# Reading a minibinder interface on an Lrp/AsnC family regulator

The target is an Lrp/AsnC family transcriptional regulator from Micromonospora, and the sequence shown may be one domain of it.

Target sequence: MTSRWSRWPEPEPAPDGVPAGDEPERRHEALIGVRLTAATPGSHLLEYLRTEPCAVAAWWIAADLDAVVRLSADSLTMLHRAVADLRRRGGAEVVVTLSILRPLDLSEATPKKLATSA

Starting binder, 94 residues: DNDDDDIFFLLIGYKKKKNKFSFLLEGKNKKKKRKISRIMREFFPSLEKKVSKDYTDPFVHIELKGDDLTIYAYLTDKKGKTYRFTFDIDIKNQ

In silico complex, binder last:
């Protein structure tokens, strides 16, 4: 009857900033699909992104979304703050978040079955 | 075997006006993809409940290390304070 999700674990306050110490944790990256609110010109988003240190790239796209923003942060707390700020200060409805679990390996794999008797 | 290394990304859609999540999980490891997808199909309705009742500004991040799935949910309460909920799930038993 009760699912595992009916009782969430105890929350903790989100950690401030970068975790201390000896953990050179990999930077946390996300791709954020945004749609501008009707009253927000695209120049507003651009001006905001220029002030956001977590914003490392962005693209206008021709789709149901208006833009994709690449965020990179030293902690998940900073990443969450950046997403919230994008929504509140960038004039954007954040509609898609893509978590990068593992980057694609773009180096050439050994060609399959092309090397006969090799 | 490094089959867990074939899960590449989770795409999360959120429609704020309807408070409705959707997701797409892609990767080459079909067994783990099915297990994680099953988990996520249950997680997002539970997250929708939290957002509709007590919280705003949901943000979700997952990590997979072997069979250990971790879901982080960042939520902001009505007073503006941000909290992190952490789910540690062994997917071997899924």
């Amino acid at each position: 009857m009760t699912s595992r999700w009916s009782r969430w674990p105890e929350p903790e306050p989100a950690p401030d900033g970068v975790p201390a110490g000896d953990e050179p944790e990999r930077r946390h990256e996300a791709l954020i699909g945004v749609r501008l609110t009707a009253a927000t010109p695209g120049s507003h988003l651009l001006e905001y992104l220029r002030t956001e240190p977590c914003a490392v790239a962005a693209w206008w796209i021709a789709a149901d979304l208006d833009a994709v923003v690449r965020l990179s942060a030293d902690s998940l707390t900073m990443l969450h703050r950046a997403v919230a700020d994008l929504r509140r200060r960038g004039g954007a409805e954040v509609v898609v978040t893509l978590s990068i679990l593992r980057p694609l390996d773009l180096s050439e794999a050994t060609p399959k079955k092309l090397a006969t008797s090799a | 075997d490094n089959d867990d290394d074939d899960i590449f990304f989770l795409l999360i859609g959120y429609k704020k006006k309807k408070n409705k999540f959707s997701f797409l999980l892609e990767g080459k490891n079909k067994k783990k993809k099915r297990k994680i997808s099953r988990i996520m199909r249950e997680f997002f309705p539970s997250l929708e409940k939290k957002v509709s009742k007590d919280y705003t500004d949901p943000f979700v991040h997952i990590e997979l290390k072997g069979d250990d799935l971790t879901i982080y949910a960042y939520l902001t309460d009505k007073k503006g304070k941000t909290y992190r909920f952490t789910f540690d799930i062994d997917i071997k038993n899924q």

The contacts and rankings below are a structure prediction model's view of the interface; none of them is a lab result.

## Strands 1, 3 and 4 of the binder

The first variant carries two changes to the starting design, which serves as the first reference: D3S in a loop near the binder's N-terminus and E63K in strand 3. It ranks lower. In the reference, D3 has no lasting contact with the target, while E63 sits near the target's E25, two negative charges side by side. Lysine should ease that repulsion, yet the model does not settle on a clear placement for either new side chain. The contacts therefore don't explain the result, and the two changes can't be separated. The reference stays as it was.

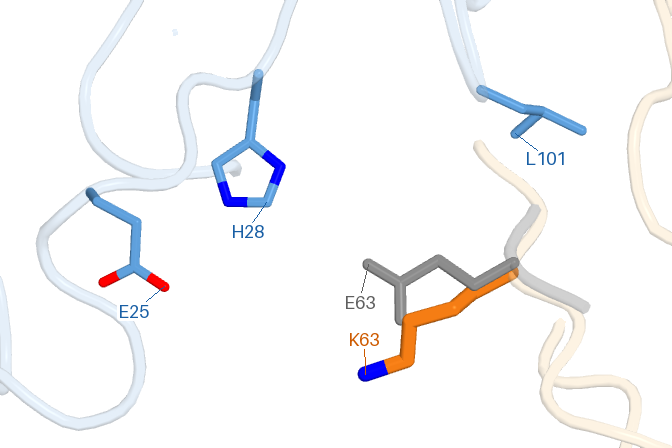
Close-up of E63K near the target's E25, H28 and L101, with the old side chain in gray, the new one in orange and the target's residues in blue. The close-ups each come from a single predicted structure, whose polar contacts are dashed; a bond that most other predictions lack is treated as absent in the text.

The next variant combines L11Y in strand 1 with A73I in strand 4, and its predicted effect is negative. In the reference, the binder's L11 rests against the target's V96 and L98, and A73 touches the target's W8. Neither replacement gets a reliable position in the model. Tyrosine is larger than leucine and carries a polar hydroxyl, which may suit the nonpolar V96 and L98 less well, but A73I could equally be responsible. Neither change is kept.

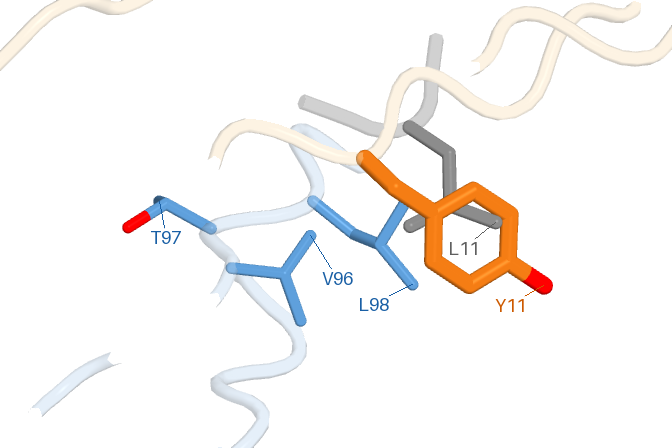
Close-up of L11Y with the target's V96, T97 and L98.

F59Y, a single change in strand 3, ranks higher. F59 lies against the target's L79, H80, V83 and T97. Y59 keeps all of these neighbors except L79. Elsewhere, the binder's H61 gains a hydrogen bond to the target's S99, and the side chain of Y74 gains one to the backbone of T77, while the backbone of D57 loses its hydrogen bond to H80. Tyrosine keeps the aromatic ring and adds a polar group, which may suit a site that mixes nonpolar residues with H80 and T97. No new hydrogen bond from Y59 itself is predicted, so this stays an inference. F59Y is carried forward, and the design containing it is the new reference.

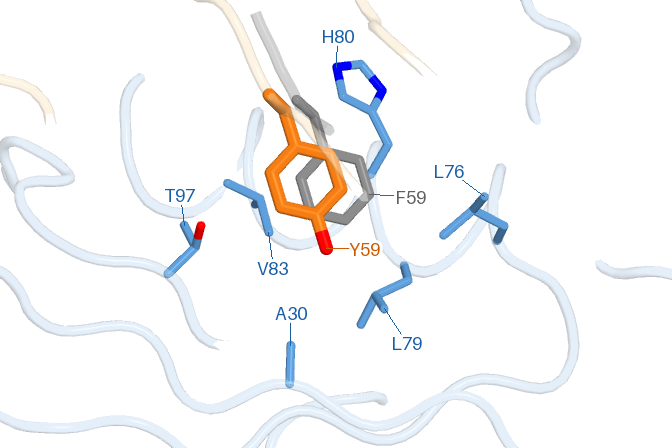
Close-up of F59Y with the target's L79, H80, V83 and T97 among the residues drawn.

In L10A with Y14E, both changes fall in strand 1, which pairs with a target strand through backbone hydrogen bonds. This variant ranks lower than the reference. L10 pairs with the target's S99 and Y14 with V95, and both pairings disappear: A10 touches only L98, and E14 has no stable contact. F8, further along the strand, also loses its backbone hydrogen bonds to L101 and R102. D57 regains its backbone hydrogen bond to H80, which evidently doesn't make up for the rest. The weaker strand pairing is a likely reason, though the variant can't say which change causes it. The reference is unchanged.

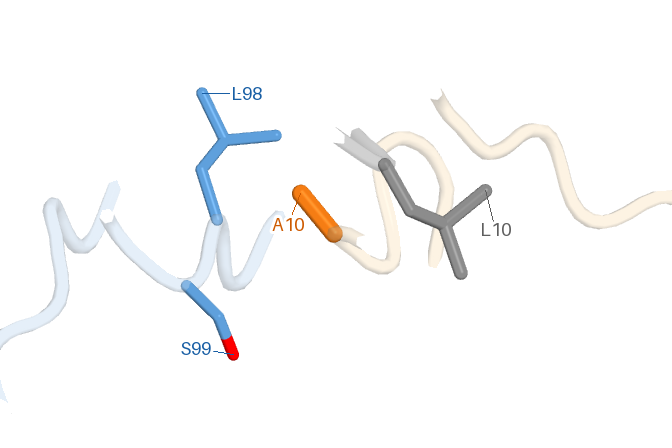
Close-up of L10A with the target's L98 and S99.

## Helix 1 beside W5 and W8

E42M in helix 1 comes together with A73S in strand 4, and the pair is predicted to be strongly damaging. E42 makes a hydrogen bond to the target's W5 and lies against it; A73 has only a light contact with W8 in this reference. The model is unsure where either new side chain goes. Methionine lacks glutamate's charged, hydrogen-bonding group, so losing the bond to W5 may contribute. A73S may matter too, and neither change is retained.

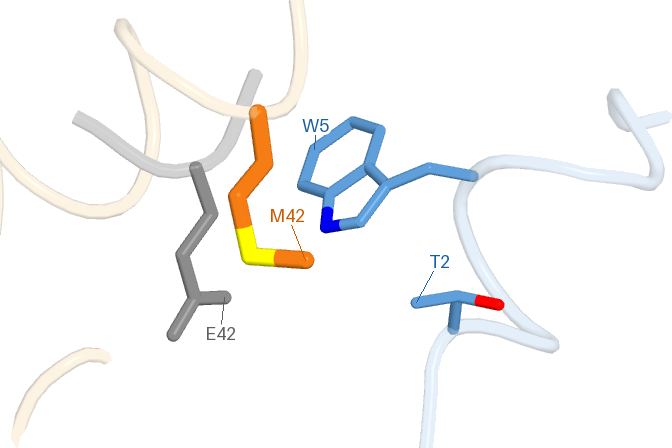
Close-up of E42M with the target's T2 and W5.

S46I, also in helix 1, is tried alone and ranks lower. The serine side chain makes two hydrogen bonds, one to W8 and one to the backbone of W5. Isoleucine touches both tryptophans but makes neither bond, and the binder's L75 loses its contact with W8. Isoleucine's side chain can't form hydrogen bonds, so extra nonpolar contact seems a poor trade for the polar ones here. S46 stays.

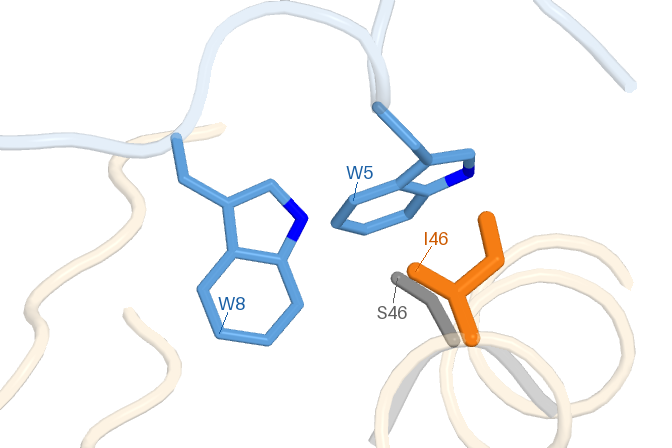
Close-up of S46I with the target's W5 and W8.

## Strand residues facing W8, P11 and L101

E63W in strand 3 and F87I in strand 5 are tested together, and the variant ranks far lower. E63 makes only slight contact with the target's H28 and L101, whereas F87 sits against W5, W8 and P9. Neither new side chain is placed with confidence. Isoleucine is smaller than phenylalanine and has no aromatic ring, so it may serve this group of tryptophans and proline less well. The large new tryptophan at 63 is an equally open explanation. Both positions keep their reference residues.

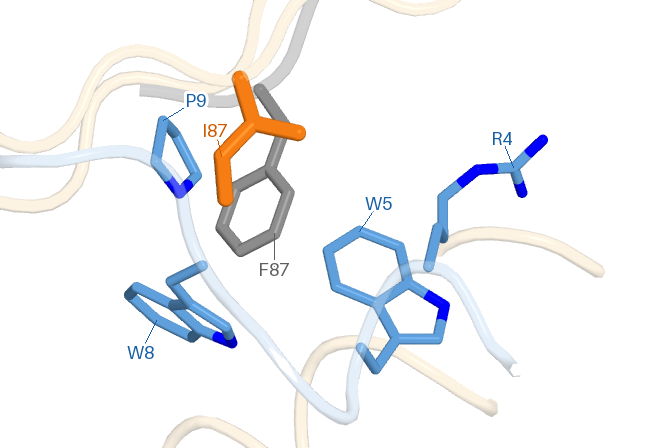
Close-up of F87I with the target's R4, W5, W8 and P9.

L11S and I62N each put a polar residue where a nonpolar one was, in strands 1 and 3. The predicted effect is negative, and large. L11 covers V96 and L98, while I62 meets L101. After the changes, the model gives no dependable position for either residue. Small or polar side chains are likely to be weak partners for these three nonpolar target residues, although the two positions aren't tested separately. The reference carries on without them.

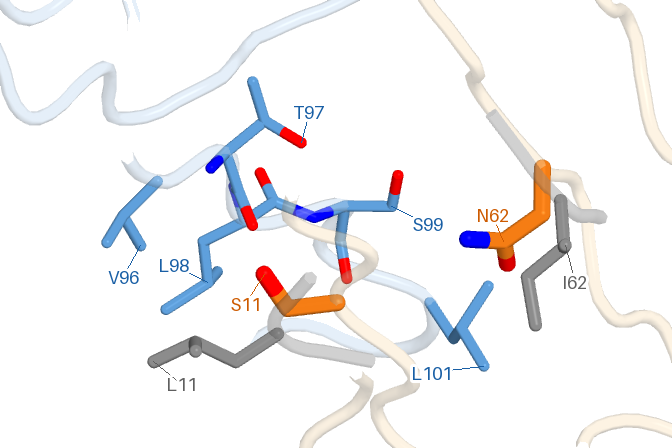
L11S and I62N, with the variant laid onto the earlier design's pose, beside the target's V96, T97, L98, S99 and L101.

F85I, alone in strand 5, ranks lower. The contacts at the site look good at first: I85 still reaches W8 and P11, and adds P9. But the hydrogen bonds from H61 to S99 and from Y74 to the backbone of T77 are lost, while D57 regains its backbone hydrogen bond to H80. The loss of an aromatic ring beside W8 and P11 may explain the drop. It is a reminder that touching more residues need not mean a better predicted fit. F85 remains.

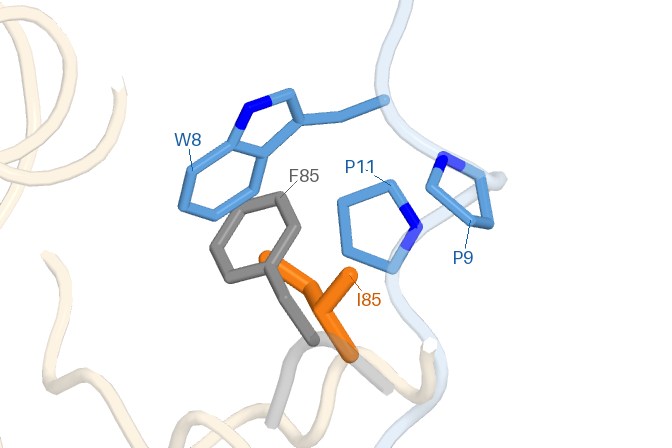
Close-up of F85I with the target's W8, P9 and P11.

Next come I7L, in the loop before strand 1, and I62H, in strand 3. Together they are predicted to be very damaging. Both isoleucines touch the target's L101 in the reference, and neither replacement has a settled position. I7L swaps one nonpolar residue for another of similar size, while I62H brings a polar ring to a nonpolar neighbor. That makes I62H the more obvious suspect, but only as an inference. Neither change is adopted.

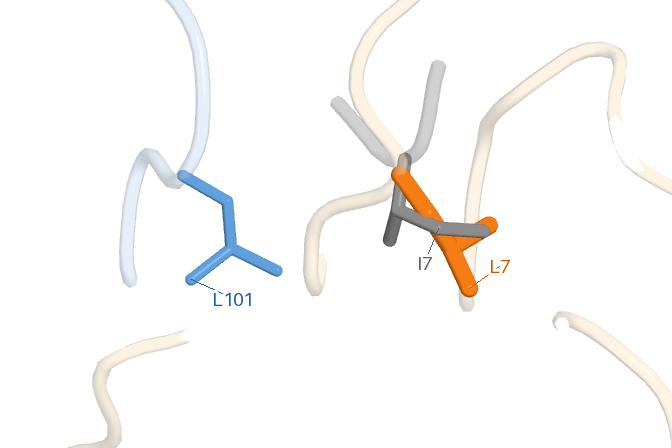
I7L, with the variant laid onto the earlier design's pose, beside the target's L101.

## Loop 16, strand 5 and the contact with W8

K16A, in the loop after strand 1, is paired with T82P in strand 5, and this variant ranks higher. K16 has only a slight contact with the target's E93; A16 forms backbone hydrogen bonding with it. P82 keeps the backbone pairing that T82 had with A14, but gives up contact with H80. Nearby, K15 gains contact with V94 and F9 with I100, while F8 loses its backbone hydrogen bond to R102. The new pairing at 16 may be part of the benefit, but the variant doesn't show how much each change contributes. Both are carried forward in the new reference.

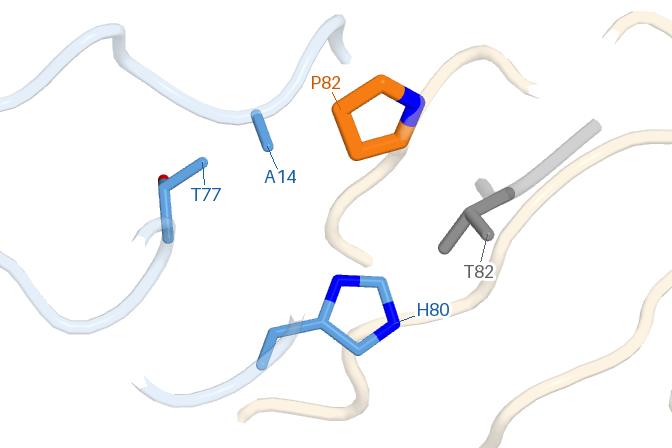
Close-up of T82P with the target's A14, T77 and H80.

A73G removes the side chain at position 73 in strand 4, and nothing else changes. The variant ranks far lower. In the reference, alanine's small methyl group rests against W8; with glycine, the model finds no reliable placement. Because the change is alone, the drop belongs to it. Losing that nonpolar contact is the simplest explanation, and glycine's added backbone flexibility may also count. A73 stays.

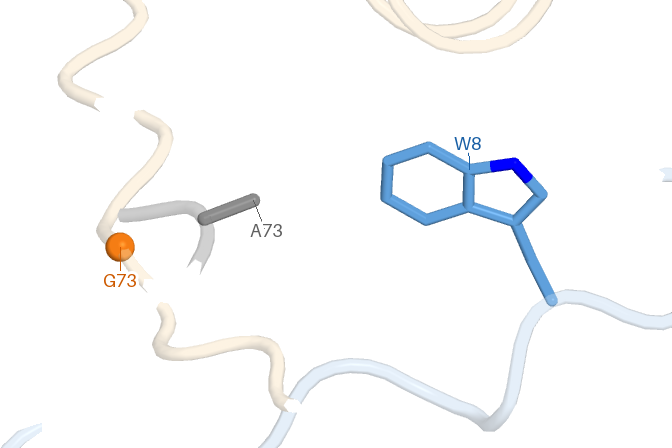
Close-up of A73G with the target's W8.

Four changes arrive together in the next variant: I7T in the loop before strand 1, G13S in strand 1, F44L in helix 1 and A73V in strand 4. The combination is predicted to be advantageous. T7 makes a side-chain hydrogen bond to the target's R102, where I7 had only contacts with R102 and L104. S13, like G13, meets the target lightly, and position 44 has no stable target contact before or after. V73 keeps the contact with W8. The side chain of S46 loses its hydrogen bond to the backbone of W5. The polar threonine may suit charged R102, but no single change can claim the gain. All four join the reference.

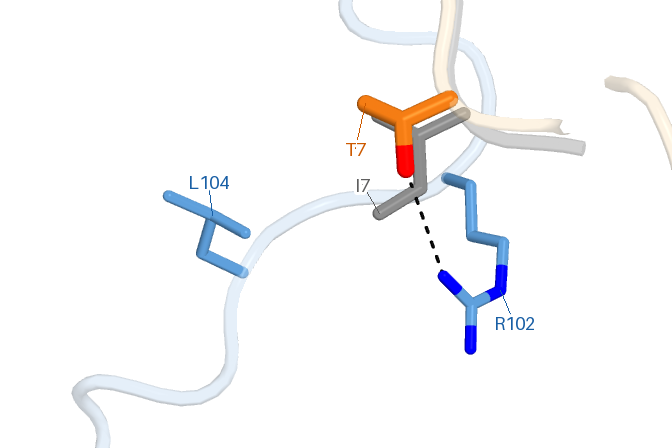
Close-up of I7T with the target's R102 and L104.

T7S and F8L alter neighboring residues at the start of strand 1, and the variant ranks higher. S7 gives up the hydrogen bond to R102 and touches L104 instead. L8 now pairs through its backbone with both L101 and R102, where F8 paired only with L101, and its side chain meets both. The binder's D6 also gains a salt bridge with R102, although K32 now lies near that same positive charge, and Q94 loses a hydrogen bond to R4. Opposite charges attract, so the D6 salt bridge may help. The two changes aren't separated, and both are kept in the new reference.

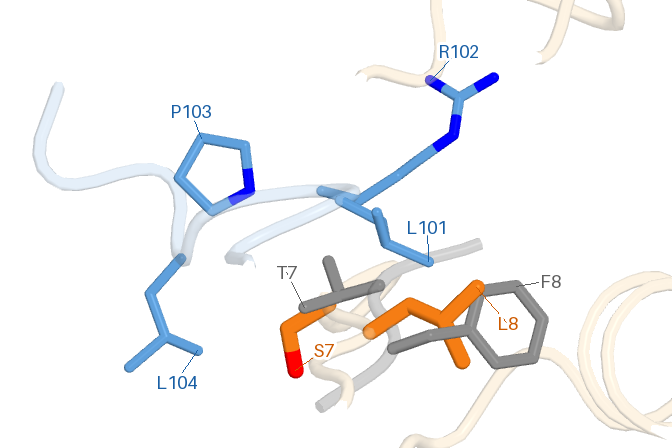
Close-up of F8L and T7S with the target's L101, R102, P103 and L104.

## The arginine side and strand 1 pairing

S7L, S13E, D57N and P82T are made together, and the variant ranks far lower. D57, in a loop, forms a salt bridge with the target's R87 and R88. N57 keeps the backbone hydrogen bond to H80 and the contact with A84, but not the salt bridge. E13 touches V94 and V96 more firmly than S13 did, and T82 keeps its pairing with A14 and regains H80. L7 loses L104 and meets R102 only lightly. Asparagine has no charge to offer two arginines, which may be a large part of the drop, though three other changes share the responsibility. None is carried forward.

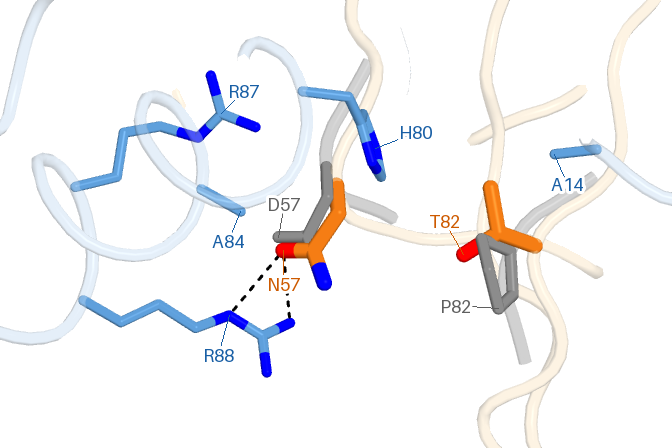
Close-up of D57N and P82T with the target's A14, H80, A84, R87 and R88.

Y14E returns, this time with V73Q, and the predicted effect is strongly negative. Y14 pairs with V95 through its backbone and lies against R87; V73 touches W8. A glutamate might be expected to attract R87, yet E14 makes only a faint contact with V95, and Q73 has no stable contact at all. The salt bridge from D6 to R102 and the backbone pairing of L8 with L101 are lost too. Weaker strand pairing may again be involved, but the polar Q73 beside W8 is also a candidate. The reference keeps Y14 and V73.

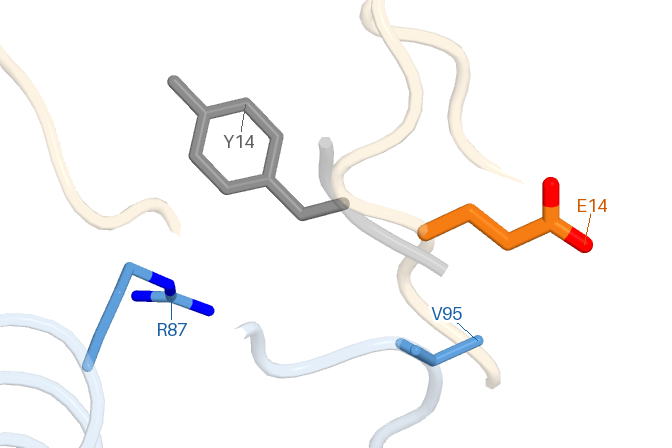
Close-up of Y14E with the target's R87 and V95.

L10T in strand 1 and F85A in strand 5 form another pair, and it is predicted to be severely damaging. L10 pairs with S99 and touches L101; T10 has just a slight contact with S99. A85 still touches W8 but no longer reaches P11, which the binder's Y55 now contacts instead. D6 and L8 again lose their links to R102 and L101 respectively. Alanine is far smaller than phenylalanine and has no ring, so less cover over W8 and P11 is a reasonable inference, alongside the lost pairing at 10. Neither change is kept.

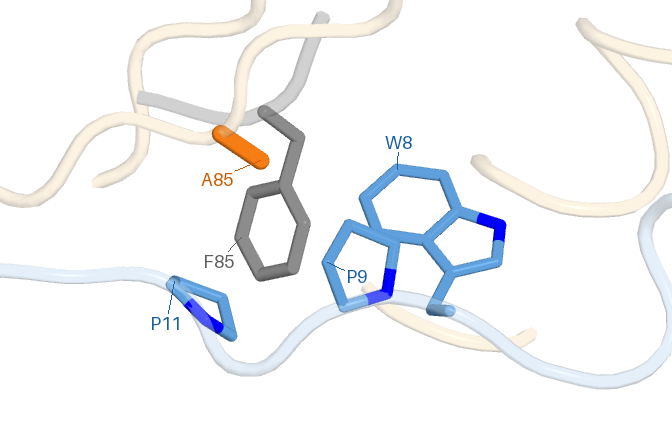
Close-up of F85A with the target's W8, P9 and P11.

The best design overall is therefore the reference that gained T7S and F8L. Compared with the starting design it carries I7S, F8L, G13S, K16A, F44L, F59Y, A73V and T82P, and it ranks far higher.

Final design: DNDDDDSLFLLISYKAKKNKFSFLLEGKNKKKKRKISRIMREFLPSLEKKVSKDYTDPYVHIELKGDDLTIYVYLTDKKGKPYRFTFDIDIKNQ

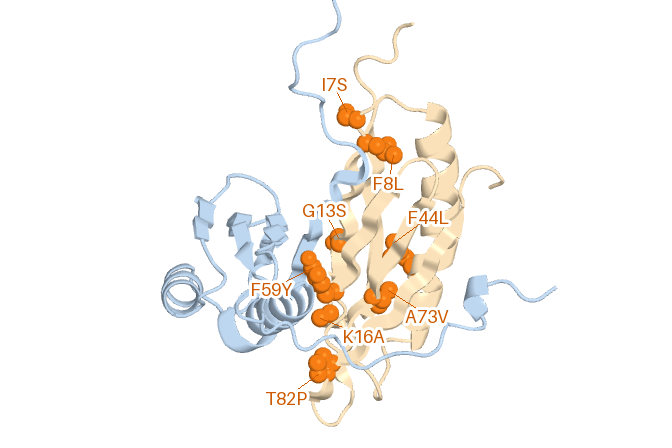
The whole final complex, with the target in pale blue, the binder in pale orange and the side chains that differ from the start as orange spheres.

## What this target wants from a binder

The predictions favor a strand that pairs closely with target residues 93 to 102. Binder positions 8, 10, 12, 14 and 16 supply its backbone hydrogen bonds. Leucine at 10 and tyrosine at 14 are the safer choices, since the variants that replaced them lost pairing, though always in combination with other changes. Nonpolar residues are favored at 11 and 62, facing V96, L98 and L101; the polar replacements tried there all came in variants that ranked far lower or, for L11Y, lower.

Around W5, W8, P9 and P11, the predictions favor aromatic residues at 85 and 87. The evidence is clearest at 85, where isoleucine alone ranks lower. Helix 1 should keep hydrogen-bonding side chains at 42 and 46, and S46I alone supports this for 46. Position 73 needs a small nonpolar side chain: alanine and valine both serve, while glycine alone is predicted to be very damaging.

Tyrosine at 59 is favored over phenylalanine by a direct comparison. An aspartate at 57 suits R87 and R88, although its replacement was never tested alone. At position 7, threonine and serine appear in variants that rank higher and leucine in ones that rank lower, always with other changes. Alanine at 16 and proline at 82 are favored as a pair. The main things to avoid are polar residues against the nonpolar strand, lost aromatic rings near W8, and changes that disturb backbone pairing.